A leucine near the end of a helix lay at the heart of the site on this target, a DUF6970 domain-containing protein from Lewinellaceae (the sequence may represent one domain of it). The binder was a 122-residue nanobody, with positions numbered sequentially along the chain. All complexes described here were modelled, and the binding outcomes are predictions drawn from those models, not measurements.

Target sequence: MKNILFLVLLAMAFTLACKKDREKDLPACIKTQLDAFKLGAQSCAAGSASLKTYQFQNQTVYVFDEGPCIADNAKRVLDKDCNQLCVLGGIGGITDCNGADFMATATGEFQVWP

Starting nanobody: QVQLQESGGGLVQAGGSLRLSCAKSGRLGSDYIMGWFRQAPGKEREFVAAITWSGGSTNYADSVKGRFTILRDKGMNTAYLQMNSLEPEDTAVYYCAARSGSSSPGGLVLFWGQGTQVTVSS

In silico complex, binder last:
Amino acid sequence: MKNILFLVLLAMAFTLACKKDREKDLPACIKTQLDAFKLGAQSCAAGSASLKTYQFQNQTVYVFDEGPCIADNAKRVLDKDCNQLCVLGGIGGITDCNGADFMATATGEFQVWP
Amino acid sequence: QVQLQESGGGLVQAGGSLRLSCAKSGRLGSDYIMGWFRQAPGKEREFVAAITWSGGSTNYADSVKGRFTILRDKGMNTAYLQMNSLEPEDTAVYYCAARSGSSSPGGLVLFWGQGTQVTVSS
């Protein structure tokens, strides 16, 4: 039982190291935006804020999702140069991004943070 | 321009306590956020704690919850990080950070302090 607990703790440590590596390959401007986002990020029983990447319109896009703990629940979609392509969700429940339905056409979801 | 001046870093034994200060000068509006990041040698900078200036809402990294407390003094435009039960793994350069409270289409504007060294000996 002690050896099993030790192995589980080692596995958790390796998982945390892999999560930290997800951020190192981000474009420099996205790293800056993520640090600023973390200062205002909230979590609750329903979920948390996150940064995810998708493939959308032949490019990688960066989605800063404020999560369910903020009333607007908006998602800012940036390109690799930190140009804002659209804002999804919010009061209006917006699904359009750059002329397409984002959730219907984006692929390759990957959670960068947390 | 916004400037952040950190102080209070130093050497402390494991289990000890230390309090960091970050004084802000310059205007950033009424609804802004101050916080702390840290960076150990050879590691990526990581979030530690944040406080909303107007409402005083706080957020903490899991690794520091229950040990660190972020506080603010509105009259002195100063944020504090009270660090208790310090561990050697808390050794890092600690950076104060500040940003406006709301997002704009151009993105979030973030200001950094110069950093202050915290060293926790075993």

In the starting model, that leucine, target L39, was surrounded by binder I33, F37, F47, A50 and R99. Binder R99 and N59 hydrogen-bonded to the target backbone at A36 and A41, respectively. Binder L108, L110 and W112 lay along the same helix, while binder R45 formed a salt bridge with target D35 and binder E44 rested against target K24. Each candidate made one change to the best design so far and was compared with it.

The first candidate changed R to H at position 99 in CDR3, and the modelled interface deteriorated sharply. The arginine had packed against target A36 and L39 while hydrogen-bonding to the A36 backbone. With the shorter histidine, no reliable binding mode emerged.

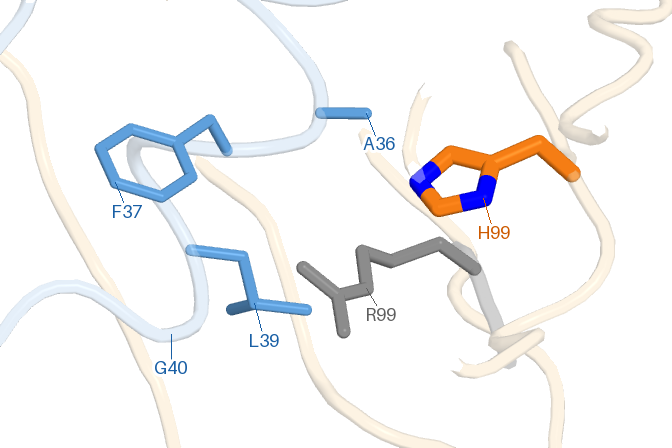
R to H at position 99 near target A36, F37, L39 and G40, with the old side chain in gray, the new one in orange and target residues in blue. The close-ups each come from a single predicted structure, whose polar contacts are dashed; the text goes by what most predictions agree on, which may be fewer bonds.

A change of R to F at position 99 was predicted to be very harmful. The complex could not be placed with confidence. Phenylalanine offers a broad packing surface, but its side chain cannot donate a hydrogen bond to target A36.

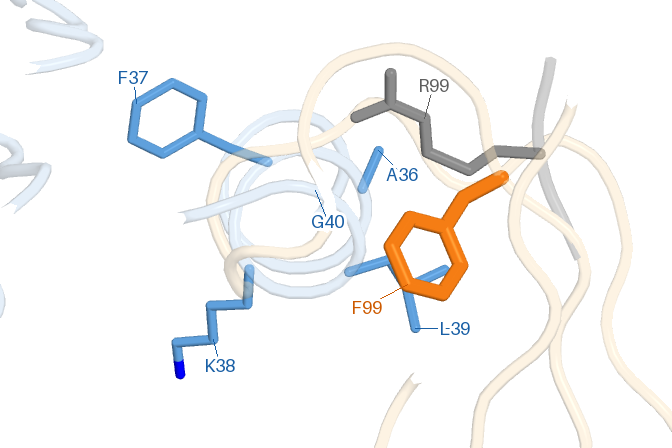
R to F at position 99, overlaid on the earlier pose, near target A36, F37, K38, L39 and G40.

With A to F at position 97, at the base of CDR3, the nanobody was predicted to bind far more weakly. The alanine had only grazed target L39, and the variant had no dependable pose, possibly because a ring crowded the space that L39 occupied.

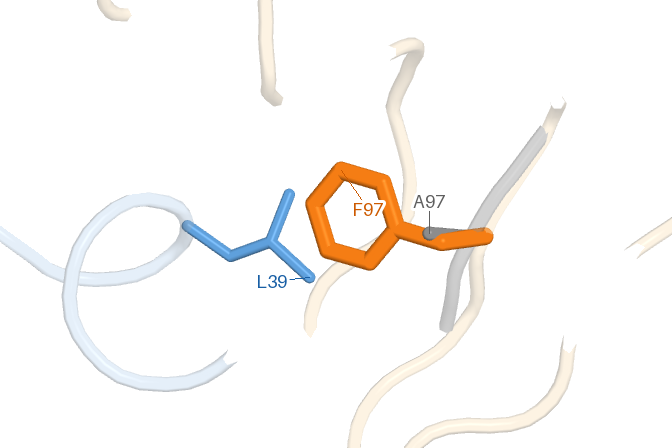
A to F at position 97, overlaid on the earlier pose, beside target L39.

The candidate carrying R to L at position 99 underperformed greatly in silico. Its placement was uncertain, suggesting that an aliphatic side chain could not replace arginine's combination of packing and backbone hydrogen bonding.

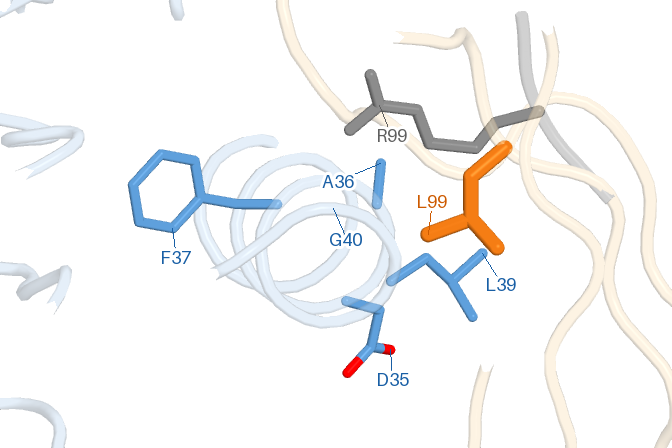
R to L at position 99, overlaid on the earlier pose, near target D35, A36, F37, L39 and G40.

Changing I to V at position 33 in CDR1 was predicted to be harmful. Both residues packed against target L39, so the contacts did not explain the difference, although valine, one carbon smaller, may have covered the leucine less fully.

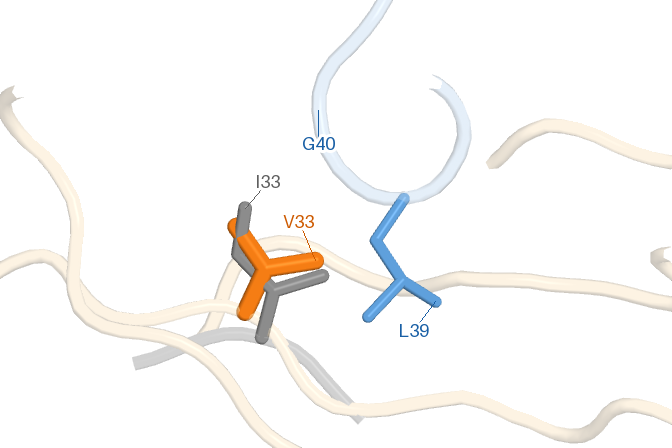
I to V at position 33 beside target L39 and G40.

The modelled interface deteriorated with L to A at position 108 in CDR3. The leucine had rested on target A36 and F37, with its backbone hydrogen-bonded to target Q33. The alanine variant gave no trustworthy pose, plausibly because a methyl group supplied too little hydrophobic surface.

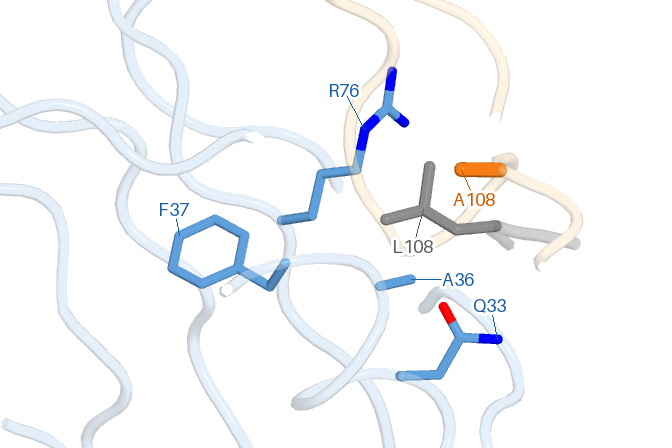
L to A at position 108 near target Q33, A36, F37 and R76.

For G to D at position 35 in CDR1, the prediction was much weaker binding. The glycine had made only marginal contact with target L39, and the variant's orientation was unresolved. Aspartate probably brought unwanted bulk and charge next to the leucine.

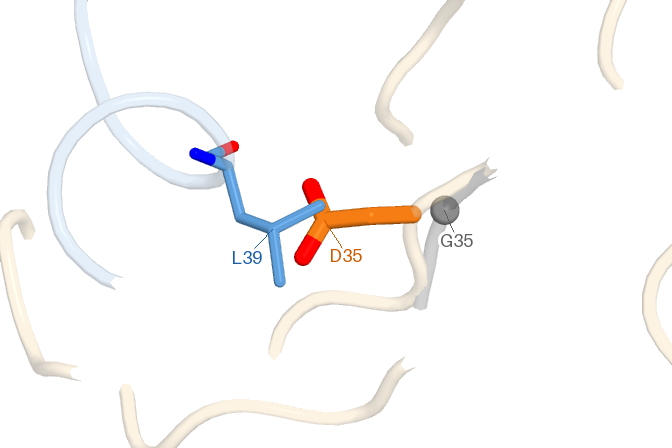
G to D at position 35, overlaid on the earlier pose, beside target L39.

Changing R to I at position 99 made the modelled interface deteriorate severely. No convincing complex formed; the short, branched isoleucine presumably lacked the reach and polar tip that had linked arginine to target A36.

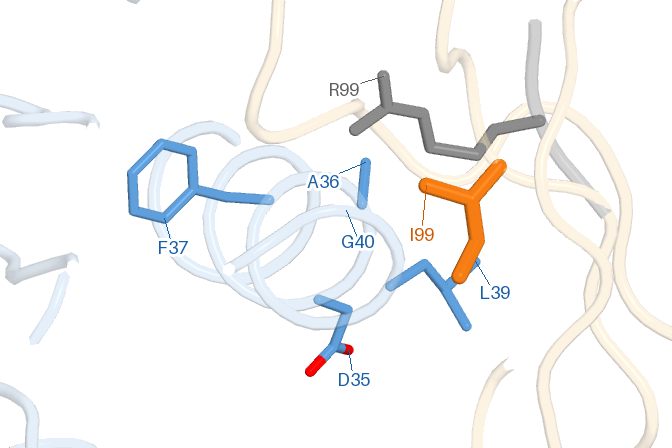
R to I at position 99, overlaid on the earlier pose, near target D35, A36, F37, L39 and G40.

With G to L at position 107 in CDR3, the nanobody was predicted to bind more tightly. The glycine had merely brushed target Q33 and R76, whereas leucine packed against Q33 and C82, apparently filling unused space beside the helix. This candidate became the best design so far, and L107 was carried forward.

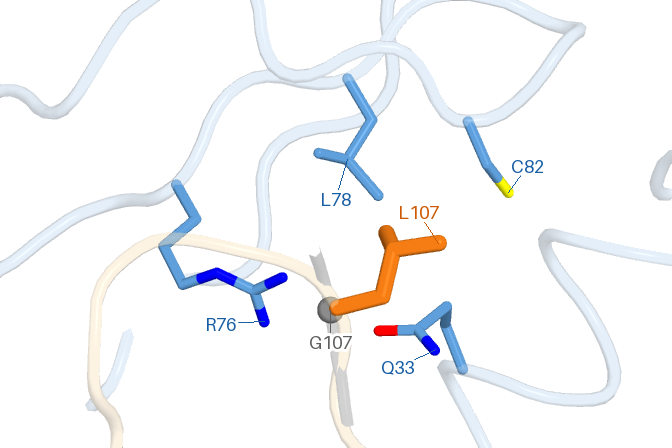
G to L at position 107 near target Q33, R76, L78 and C82.

On that background, A to K at position 97 was predicted to be strongly harmful. Alanine's light touch on target L39 gave way to an ill-defined complex. As with phenylalanine, the simplest inference was a lack of room, here perhaps compounded by burying a charge.

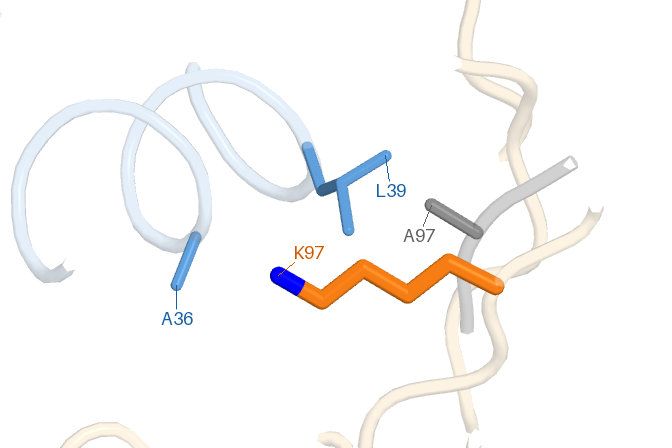
A to K at position 97 near target A36 and L39.

The modelled interface improved with L to F at position 108. Phenylalanine kept the backbone hydrogen bond to target Q33 and the packing on target A36 and F37, while binder L110 gained contact with target T32. The larger ring may have fitted this hydrophobic patch more closely. The best design so far now carried both L107 and F108.

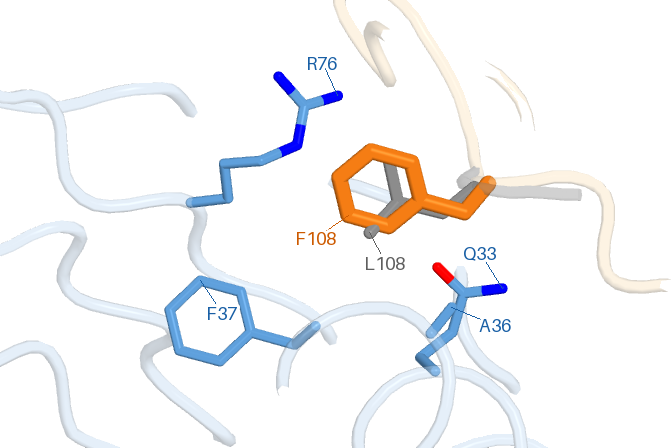
L to F at position 108 near target Q33, A36, F37 and R76.

A candidate with N to Y at position 59 in CDR2 underperformed in silico. Asparagine had hydrogen-bonded to the backbone of target A41, whereas tyrosine only skimmed target L39, A41 and Q42. Those loose contacts seemed a poor exchange for a well-placed polar bond.

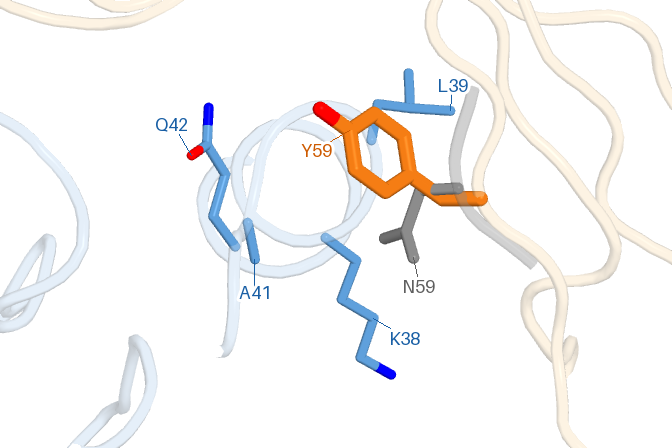
N to Y at position 59 near target K38, L39, A41 and Q42.

Changing F to V at position 108 was predicted to weaken binding greatly. Valine retained the backbone bond to target Q33 and the contact with A36, but no longer reached target F37, and binder L110 lost target T32. Side-chain reach therefore appeared to matter even with the hydrogen bond intact.

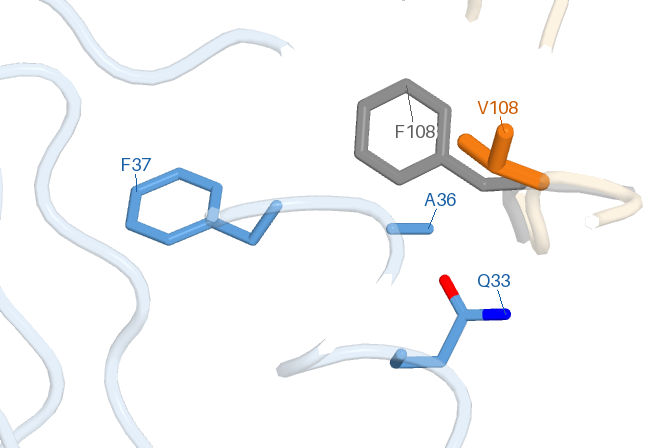
F to V at position 108 near target Q33, A36 and F37.

The change of R to M at position 99 was predicted to be highly harmful. Methionine is long and flexible like arginine, yet no credible pose resulted, pointing to the guanidinium group and its bond to target A36 as the missing element.

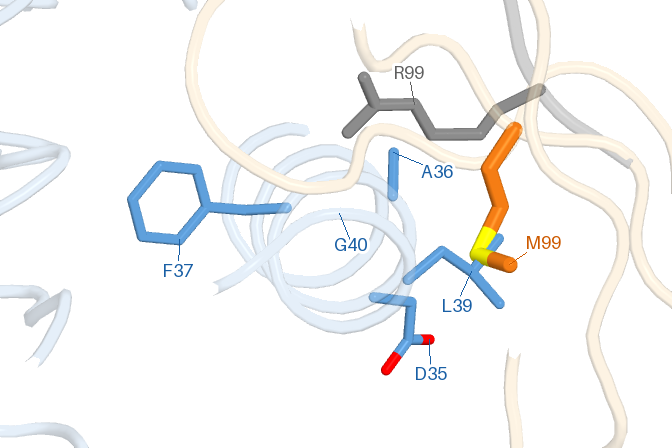
R to M at position 99, overlaid on the earlier pose, near target D35, A36, F37, L39 and G40.

Changing S to R at position 104 in CDR3 was predicted to be harmless, with the ranking about the same. Serine had scarcely contacted target R76, and arginine found no consistent partner, as expected of a position facing mostly solvent. The change was not kept.

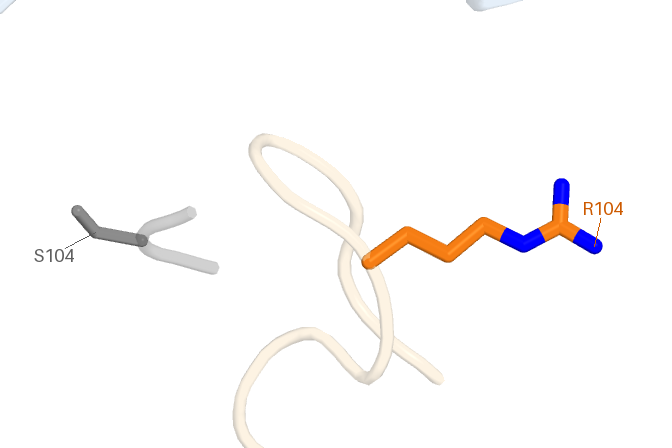
S to R at position 104, with the old binder overlaid on the new pose and no target residue near enough to draw.

With F to I at position 108, the candidate underperformed in silico. Isoleucine held the backbone bond to target Q33 and the packing on A36 but missed target F37. Binder N59 also lost its bond to target A41, and binder L110 its contact with target T32, suggesting that the fit at position 108 influenced how the whole nanobody sat.

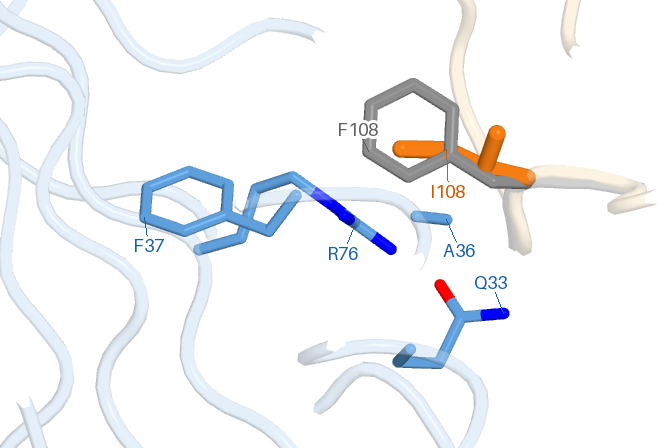
F to I at position 108 near target Q33, A36, F37 and R76.

Much weaker binding was predicted for R to E at position 99. The model did not settle on a pose. A carboxylate cannot donate arginine's hydrogen bond and was likely a poor match for the backbone carbonyls near the end of the target helix.

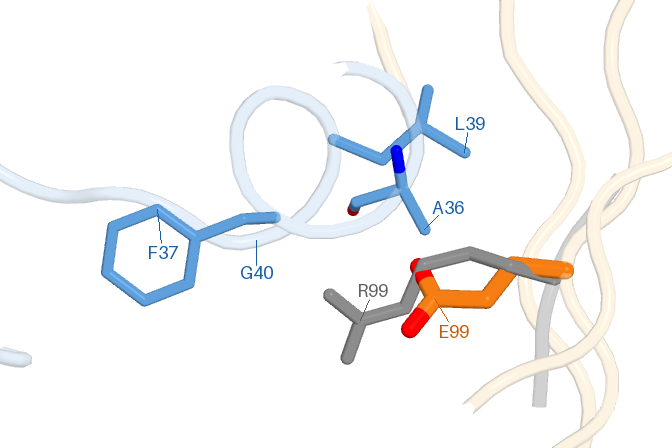
R to E at position 99 near target A36, F37, L39 and G40.

After A to M at position 50 in CDR2, the modelled interface deteriorated markedly. Methionine still packed against target L39, as alanine had, but binder N59 lost its hydrogen bond to target A41. The extra bulk may have pushed this edge of the interface apart.

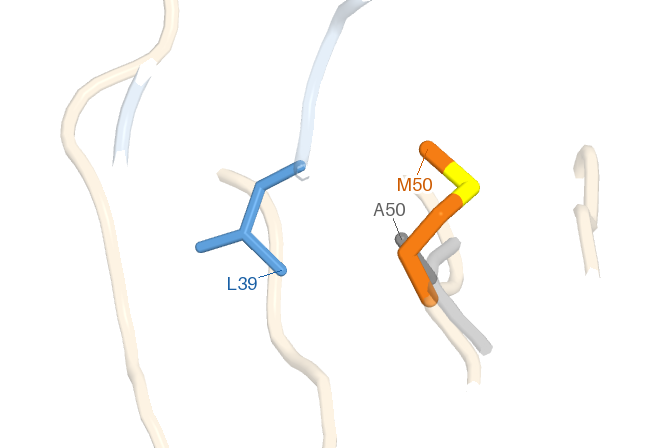
A to M at position 50 beside target L39.

The best design overall combined G to L at position 107 with L to F at position 108. It far outperformed the starting nanobody in silico, although its predicted interface was only moderately confident.

Final nanobody: QVQLQESGGGLVQAGGSLRLSCAKSGRLGSDYIMGWFRQAPGKEREFVAAITWSGGSTNYADSVKGRFTILRDKGMNTAYLQMNSLEPEDTAVYYCAARSGSSSPGLFVLFWGQGTQVTVSS

In this model, binder L107 packed against target Q33, L78 and C82, and the backbones of binder S103 and G106 hydrogen-bonded to target R76. The starting contacts of binder E44 and R45, including the salt bridge, were no longer present.

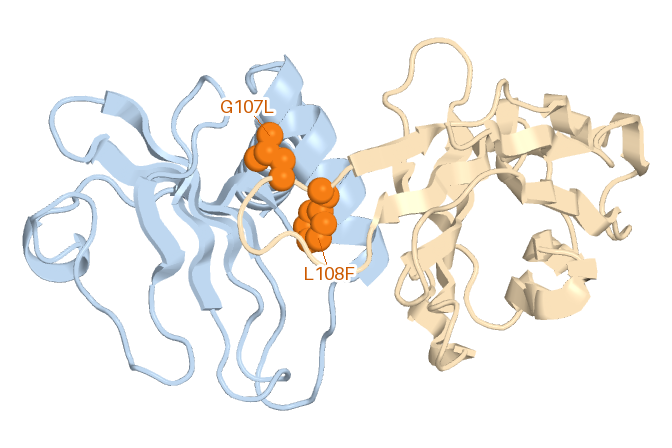
The final complex, with the target in pale blue, the binder in pale orange and side chains that differ from the start as orange spheres.

Taken together, the predictions favored a close-fitting pocket around target L39, with isoleucine over valine at binder position 33 and small residues at 35, 50 and 97, where each larger or charged replacement tested was very costly. They favored arginine at 99, for which no substitute tried was tolerated, and asparagine at 59, both bonding to the target backbone. Binder F37, F47, L110 and W112 also lined the interface but were not varied, and position 104 appeared permissive. The predicted gains came from hydrophobic bulk in CDR3: leucine at 107 against target Q33, L78 and C82, and phenylalanine at 108 against target A36 and F37. The models argued against small or beta-branched residues at 108, crowding target L39, and trading hydrogen bonds to the target backbone for packing alone.